# Design review: a minibinder for CsiV

The target was the peptidoglycan-binding protein CsiV from Halopseudomonas, or possibly one domain of it.

Target sequence: MKSARSLLSNGAALLCLTLIAASVRAQNPETVIVEVAFFSQPSSRLLPAEPADLDWADQALVLRETANSQVREIDTTRQELNDEMARMSRQGYRLQLHKAWTQPVGLGMPIAVTDTDSPASNMGTDPQRVQGLVGIDQGSGLEANVSFWLNHVAADGSPITERIEQTRKLRLDETHYLDHPSLGVLIRLRAN

Starting binder: NSFEILEYILRNIDKVLKVYDKGKRLSKDDARKYAKFFDSISTEELEELVREYNKKSEKPLNVIEVILRFRKAKFLLREILEQ

The two are predicted to dock like this:
């Protein structure tokens, strides 16, 4: 064990993924709880990105507006990320959004979340500070497709957007960190 | 074995953080060597190693804490190299 290329070629990661995929298929629940926490980091360098399109949520179910009875925000007493969020805070991360909800694992559409109480119909007219899309797919295992935009103002007064966009294989009952130079996401998936 | 790989990674993280905690600075040559090693390890790979270790350990590690220490070490190295 002398280098990280040795780690990549060892096959340990492939073995773990194989075993986990087999377990996930045998034990996939019909309904899951999805929990996300989105953060900014105190960083000397901002990484500008394009703002979300005006129709960014048109192909999503907006969490607080959806008529789908199987998509429901959970009571905050059932949230499980608070200890990990405290760890993030101690490292200088600033919480921007924390949401948790139930959904069918095979929903087939992303969930849209924002930092305001405004209805989803208002998201296309006035930029929210936080816009998020979270999709769960059931390919060969559970996979999350996560996008978050943070809209704020640069020092010179001009608007600036930062974005994290990642696809990540998830394991039930485990907290995953999605890495980005100036942002970060914790995501956790569990059976309902 | 994957446990030895994880221990090696954790020792390197600790060495970088320990130098910083003592108020010292790594040379640019040493920082470059650590950064090259850490750049070859993704956070996803590190998570997997910790999870595998936790399956058999009596004292499991917190995955998020390990990742945050890893990122802190990488940030400190970057600061040295960009001066």
């Amino acid at each position: 064990m002398k280098s990280a290329r040795s780690l990549l070629s060892n096959g340990a990661a492939l073995l773990c993924l194989t075993l986990i995929a087999a377990s996930v298929r045998a034990q996939n629940p019909e309904t899951v709880i999805v929990e996300v926490a989105f953060f900014s980091q105190p960083s000397s360098r901002l990484l500008p990105a394009e703002p979300a399109d005006l129709d960014w949520a048109d192909q999503a179910l907006v969490l607080r507006e959806t008529a789908n009875s199987q998509v429901r925000e959970i009571d905050t007493t059932r949230q499980e990320l608070n200890d990990e969020m405290a760890r993030m805070s101690r490292q200088g991360y600033r919480l921007q959004l924390h949401k948790a909800w139930t959904q069918p694992v095979g929903l087939g559409m992303p969930i849209a979340v924002t930092d305001t109480d405004s209805p989803a119909s208002n998201m296309g007219t006035d930029p929210q500070r936080v816009q998020g899309l979270v999709g769960i797919d059931q390919g060969s295992g559970l996979e999350a497709n996560v996008s978050f935009w943070l809209n704020h103002v640069a020092a010179d007064g001009s608007p600036i957007t930062e974005r994290i966009e990642q696809t990540r294989k998830l394991r039930l009952d485990e907290t995953h960190y999605l890495d980005h130079p100036s942002l970060g996401v914790l995501i956790r998936l569990r059976a309902n | 074995n994957s446990f030895e790989i994880l221990e090696y990674i954790l020792r390197n993280i600790d060495k970088v953080l320990k130098v910083y905690d003592k108020g010292k600075r790594l040379s640019k040559d040493d920082a470059r060597k650590y950064a090259k090693f850490f750049d070859s390890i993704s956070t996803e790979e590190l998570e997997e190693l910790v999870r595998e270790y936790n399956k058999k350990s009596e004292k499991p590690l917190n995955v998020i804490e390990v990742i945050l220490r890893f990122r802190k070490a990488k940030f400190l190295l970057r600061e040295i190299l960009e001066q």

Every structure and outcome here came from computational prediction, and binding was never measured.

## Step 1. Ile13Thr, Lys15Tyr and Phe75Ala

With Ile13Thr and Lys15Tyr in binder helix 1 and Phe75Ala in helix 4, predicted affinity rose. None of these positions made steady contact with the target before or after, so their contacts did not explain the gain. The binder shifted its pose, but no single mutation could be credited. This variant became the parent sequence.

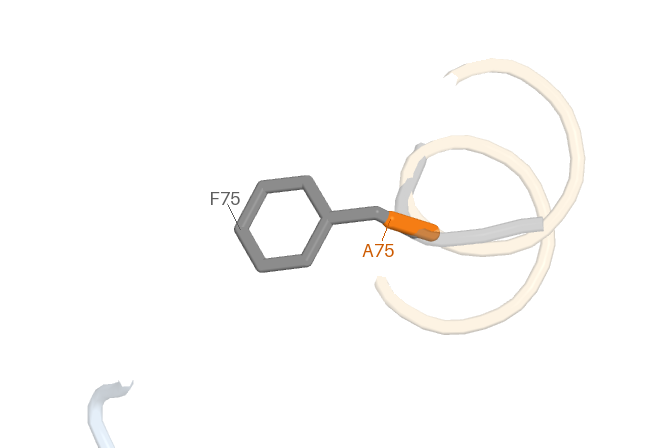
Phe75Ala, with the old side chain gray and the new one orange; target residues, blue in the close-ups, are too distant to appear here. Only one of the repeated predictions is pictured each time, with dashes for its possible hydrogen bonds; the text goes by what most predictions agree on, which may be fewer bonds.

## Step 2. Glu44Asp, Glu65Arg and Arg71Met

Predicted affinity fell sharply when Glu44Asp in helix 3 was combined with Glu65Arg and Arg71Met in helix 4. The variant could not be placed reliably on the target. In the parent, binder Glu44 and Glu65 formed salt bridges with target Arg168 and Arg87, respectively, and binder Arg71 formed one with target Asp179. Shortening, reversing and neutralizing these charged side chains could each have done harm. The parent was kept.

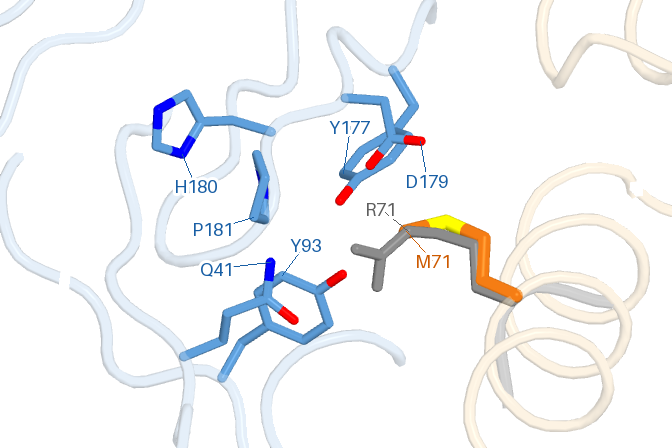
Arg71Met, with the variant overlaid on the earlier pose, near target Gln41, Tyr93, Tyr177, Asp179 and His180.

## Step 3. Asn62Asp

Asn62Asp, in the binder loop before helix 4, lowered predicted affinity. The asparagine had hydrogen-bonded to target Glu84 and Arg87. Aspartate still packed against Arg87 and formed a salt bridge with it, but could not donate a hydrogen bond to Glu84. Binder Glu65 also lost its own salt bridge to Arg87, and binder Ile64 lost contact with target Leu186. The new charge pair apparently cost more than it returned, and the parent stayed.

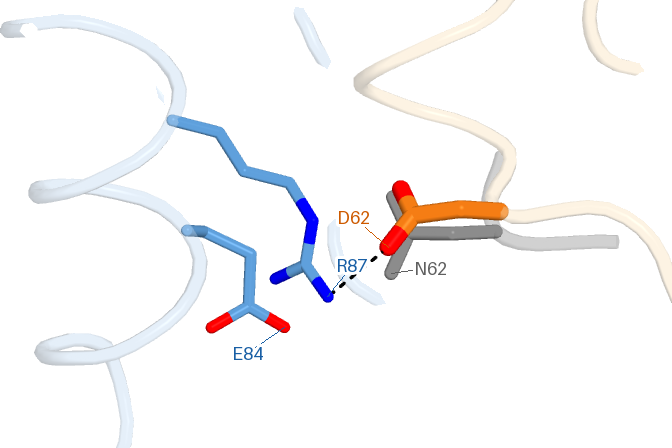
Asn62Asp beside target Glu84 and Arg87.

## Step 4. Glu65Arg

Glu65Arg alone caused a large fall in predicted affinity and left the binder's position uncertain. It replaced the salt-bridge partner of target Arg87 with another positive side chain, making repulsion the likely cause. This mutation could by itself have accounted for the loss in step 2. It was not kept.

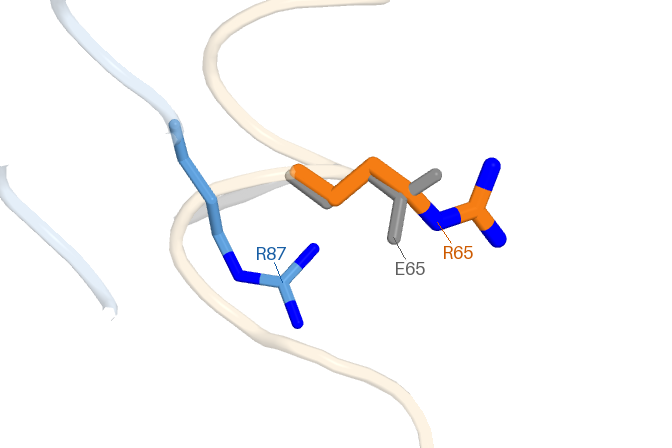
Glu65Arg near target Arg87, with the variant overlaid on the earlier pose.

## Step 5. Arg71Gln

Predicted affinity dropped steeply with Arg71Gln. The arginine had hydrogen-bonded to target Gln41, Tyr93 and the His180 backbone, packed against Tyr177 and Asp179, and formed a salt bridge with Asp179. Glutamine retained the packing, but its only polar contact was a hydrogen bond to Asp179, and the pose moved. The site seemed to need arginine's reach, charge and hydrogen-bond donors together, a combination that methionine in step 2 also lacked. Arg71 was retained.

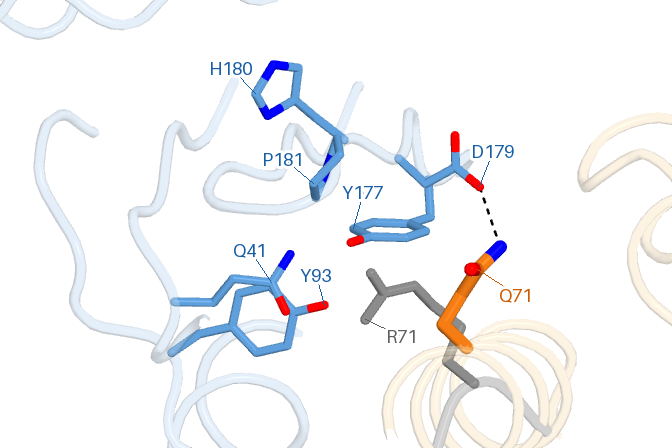
Arg71Gln among target Gln41, Tyr93, Tyr177, Asp179 and His180.

## Step 6. Ile5Lys, Thr13Ile and Asp21Ser

The helix 1 mutations Ile5Lys, Thr13Ile and Asp21Ser brought a fall in predicted affinity. None of the old or new residues touched the target consistently. Elsewhere, binder Arg51 came close to target Arg168, an unfavorable pairing of positive charges that may have contributed. Thr13Ile undid part of step 1, but its effect could not be separated from the others. The parent was unchanged.

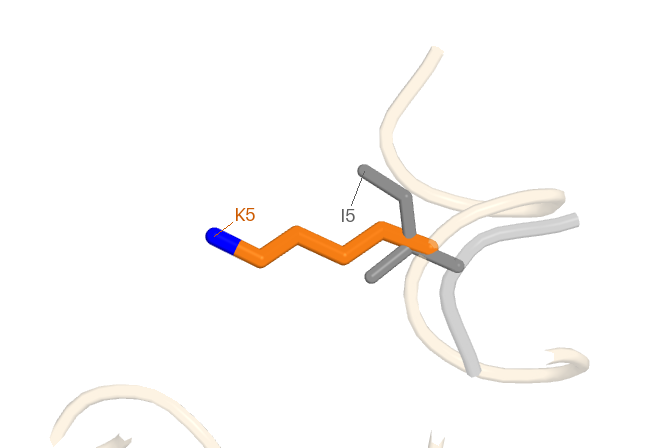
Ile5Lys, with no target residue near enough to be drawn.

## Step 7. Leu68Phe

Leu68Phe, in helix 4, cut predicted affinity severely. Leucine had packed against target Arg87, Met88, Gln91 and Tyr93. Phenylalanine exchanged the Arg87 contact for one with target Tyr177, while binder Arg71 stopped packing on that tyrosine. The salt bridge between binder Glu48 and target Arg171 also disappeared. The rigid ring probably crowded a site that suited leucine, so being hydrophobic was not enough. The mutation was dropped.

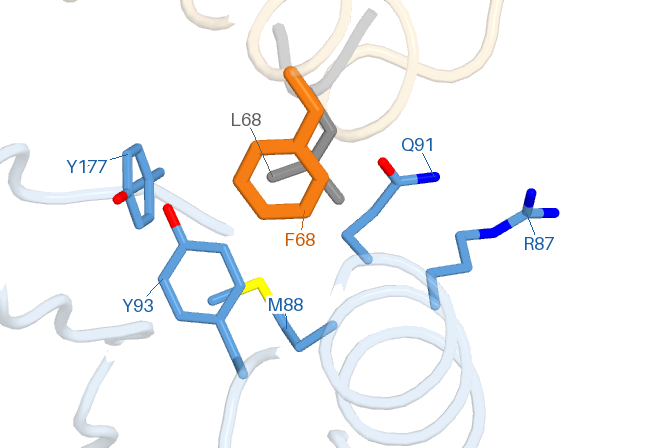
Leu68Phe against target Arg87, Met88, Gln91, Tyr93 and Tyr177.

## Step 8. Arg51His

Arg51His, in helix 3, raised predicted affinity. Arginine had formed a salt bridge with target Glu174 and a hydrogen bond to the Thr175 backbone. Histidine instead hydrogen-bonded to target Glu174 and Arg171, and packed against the latter. A compact, mostly neutral side chain plausibly suited this patch of mixed charge, since it could engage the acid without repelling the arginine. The variant became the new parent sequence.

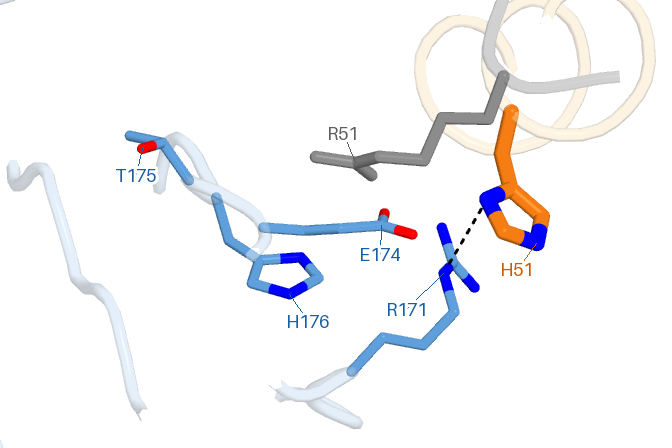
Arg51His beside target Arg171, Glu174, Thr175 and His176.

## Step 9. Ile64Tyr

A steep fall in predicted affinity followed Ile64Tyr, and no dependable pose emerged. This helix 4 isoleucine had packed against target Glu84, Thr175 and Leu186, where a target helix met the neighboring strands. The space probably fitted a compact, branched side chain better than a long aromatic one with a polar tip. Ile64 stayed.

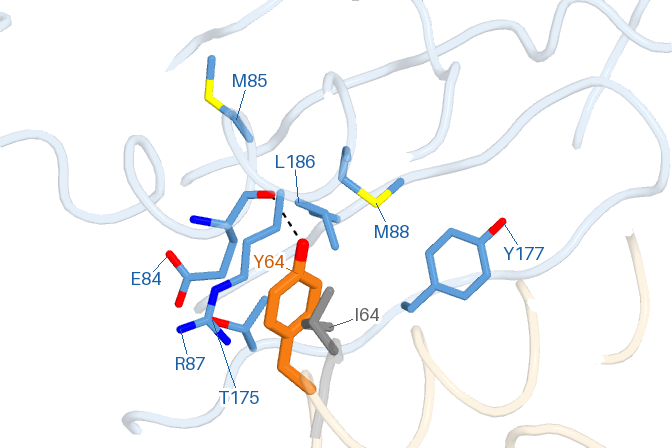
Ile64Tyr among target Glu84, Arg87, Met88, Thr175, Tyr177 and Leu186.

## Step 10. Glu48Asn, Val63Pro and Leu68Tyr

Together, Glu48Asn, Val63Pro and Leu68Tyr sent predicted affinity far below the parent's. The binding arrangement was too uncertain to read new contacts. Asparagine removed the charge that had paired binder Glu48 with target Arg171. Binder Val63 had only grazed target Thr175, but proline could have altered the start of helix 4. Tyrosine put a ring where phenylalanine had already fared badly, making it a likely contributor. None of the mutations was carried forward.

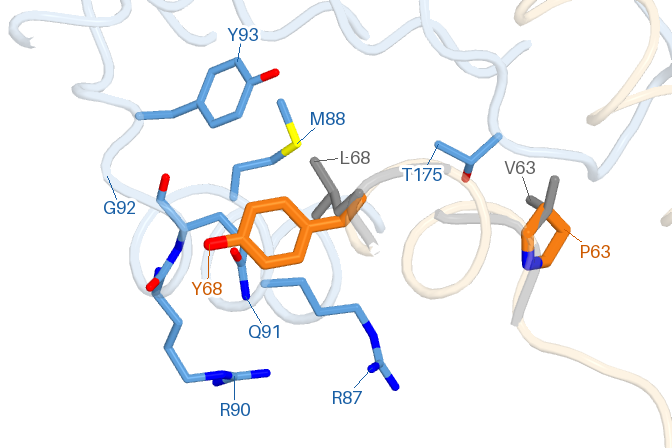
Leu68Tyr and Val63Pro, with the variant overlaid on the earlier pose, near target Arg87, Met88, Gln91, Tyr93 and Thr175.

## Step 11. Asn62Asp

On the parent carrying His51, Asn62Asp again reduced predicted affinity. As before, it traded a hydrogen bond to target Glu84 for a salt bridge with target Arg87, this time without losses elsewhere. That pointed to the local exchange as the cost, perhaps because it put a negative charge near Glu84. The parent was kept.

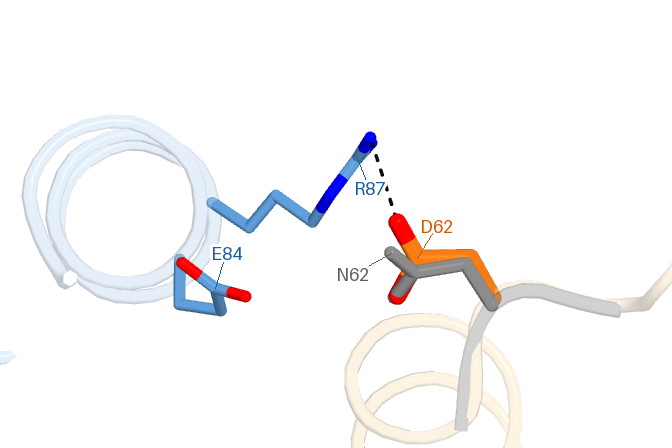
Asn62Asp next to target Glu84 and Arg87.

## Step 12. Glu44Asn, Ile64Met and Ile67Leu

Predicted affinity fell heavily with Glu44Asn, Ile64Met and Ile67Leu, and the complex could not be modelled with confidence. Asparagine removed the charge that had paired with target Arg168. The other mutations preserved hydrophobicity but changed the shapes that had packed against target Glu84, Thr175 and Leu186 (binder Ile64) and target Tyr177 (binder Ile67). Either lost charge or poorer fit could have been responsible, and the set was discarded.

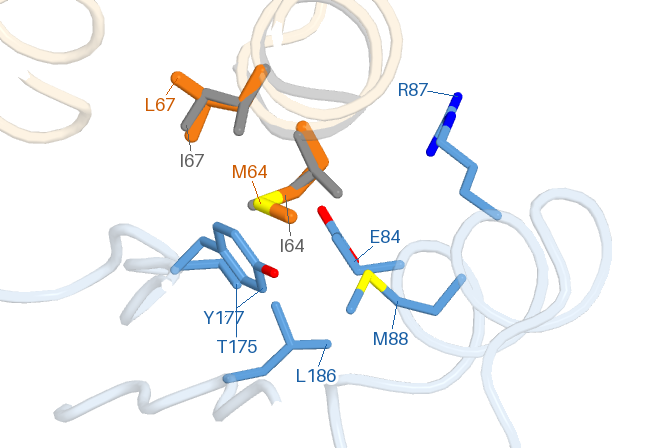
Ile64Met and Ile67Leu near target Glu84, Arg87, Met88, Thr175, Tyr177 and Leu186.

## Step 13. Lys55Arg

Lys55Arg, in helix 3, left predicted affinity about level. Lysine had made no steady target contact. Arginine formed a salt bridge with target Glu174 but also packed against the like-charged target Arg171. Binder His51 gave up its Arg171 contacts and its hydrogen bond to Glu174, instead packing on Glu174 and bonding to the target's Thr175 backbone. Binder Thr43 gained a hydrogen bond to target Asp179. Gains and losses apparently cancelled, and the parent stayed.

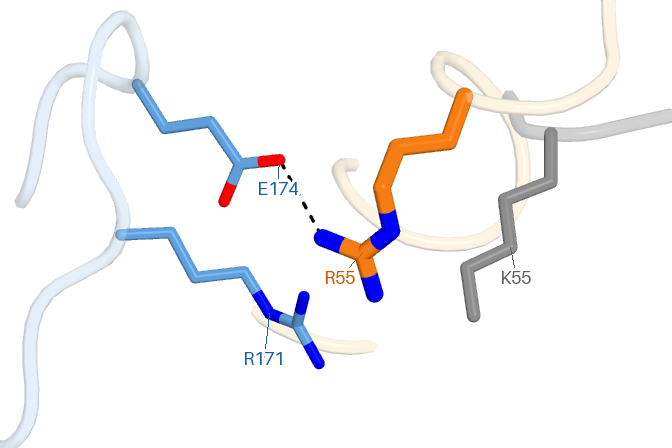
Lys55Arg beside target Arg171 and Glu174.

## Step 14. Glu44Gln, Glu48Asp and Leu68Phe

The combination of Glu44Gln, Glu48Asp and Leu68Phe produced a large drop in predicted affinity. Binder Gln44 still packed on target Arg168 but formed no salt bridge, whereas binder Asp48 preserved the one to target Arg171. Binder Phe68 again exchanged target Arg87 for Tyr177, and binder Arg71 lost its hydrogen bond to the target's His180 backbone. Given step 7, phenylalanine was the leading suspect, leaving the cost of the other mutations unknown. None was kept.

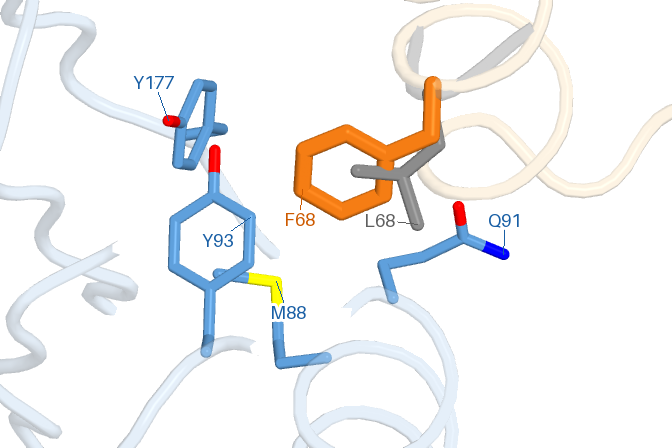
Leu68Phe, with the old binder overlaid on the new pose, near target Met88, Gln91, Tyr93 and Tyr177.

## Step 15. Leu46Val, Lys55Arg and Asn62Asp

Predicted affinity rose with Leu46Val, Lys55Arg and Asn62Asp. Position 46, in helix 3, had no steady target contact as either residue. Binder Arg55 again paired with target Glu174 beside Arg171, and binder Asp62 with target Arg87. Binder Thr43 gained packing on target Tyr177 and a hydrogen bond to Asp179. Meanwhile, binder Glu48 and His51 lost their contacts with target Arg171, and Glu48 sat near the like-charged target Glu174.

Alone, Lys55Arg had been neutral and Asn62Asp harmful, so these contacts did not readily explain the gain. Valine may have adjusted the binder's own packing, but it was never tested separately. All three mutations were kept.

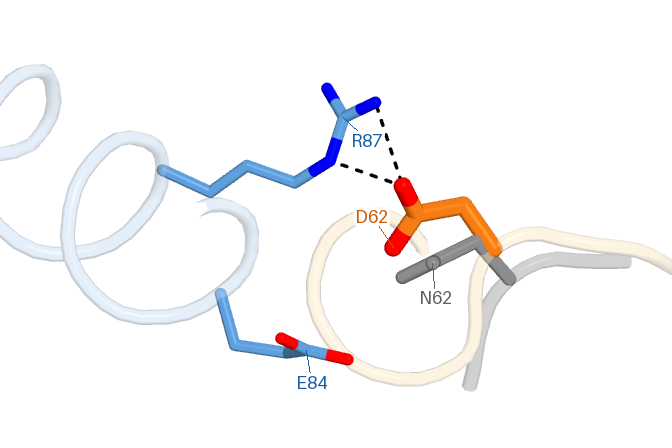
Asn62Asp with target Glu84 and Arg87.

## The resulting design

The step 15 variant was the best overall, with a confidently modelled interface and a predicted affinity far above the starting binder's. It carried Ile13Thr, Lys15Tyr, Leu46Val, Arg51His, Lys55Arg, Asn62Asp and Phe75Ala.

Final binder: NSFEILEYILRNTDYVLKVYDKGKRLSKDDARKYAKFFDSISTEEVEELVHEYNRKSEKPLDVIEVILRFRKAKALLREILEQ

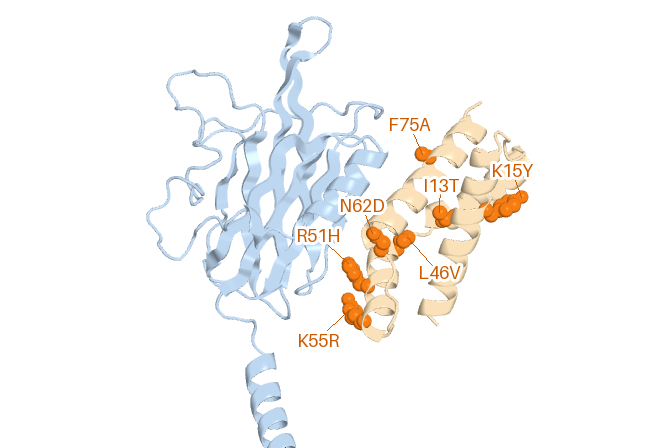
The whole final complex, with the target pale blue, the binder pale orange and side chains that differ from the start as orange spheres.

## What the target wants from a binder

On binder helix 4, the predictions favored Arg71 to engage target Asp179, Tyr93, Tyr177 and the His180 backbone. They also favored branched aliphatic side chains at 64 and 68, against the target surface around Met88, and disfavored aromatic rings at both. Binder Ile67 packed on target Tyr177, but was never varied alone.

On helix 3, the best models kept Glu44 and Glu47 paired with target Arg168 and Thr43 against target Asp179, though their individual value was not isolated. Histidine was preferred to arginine at 51, beside target Glu174.

The predictions argued against a positive charge at binder position 65, facing target Arg87, even though Glu65's salt bridge was absent from the final model. Adding a salt bridge was not enough to raise predicted affinity: binder Arg55 and Asp62 were favored only in combination with Val46.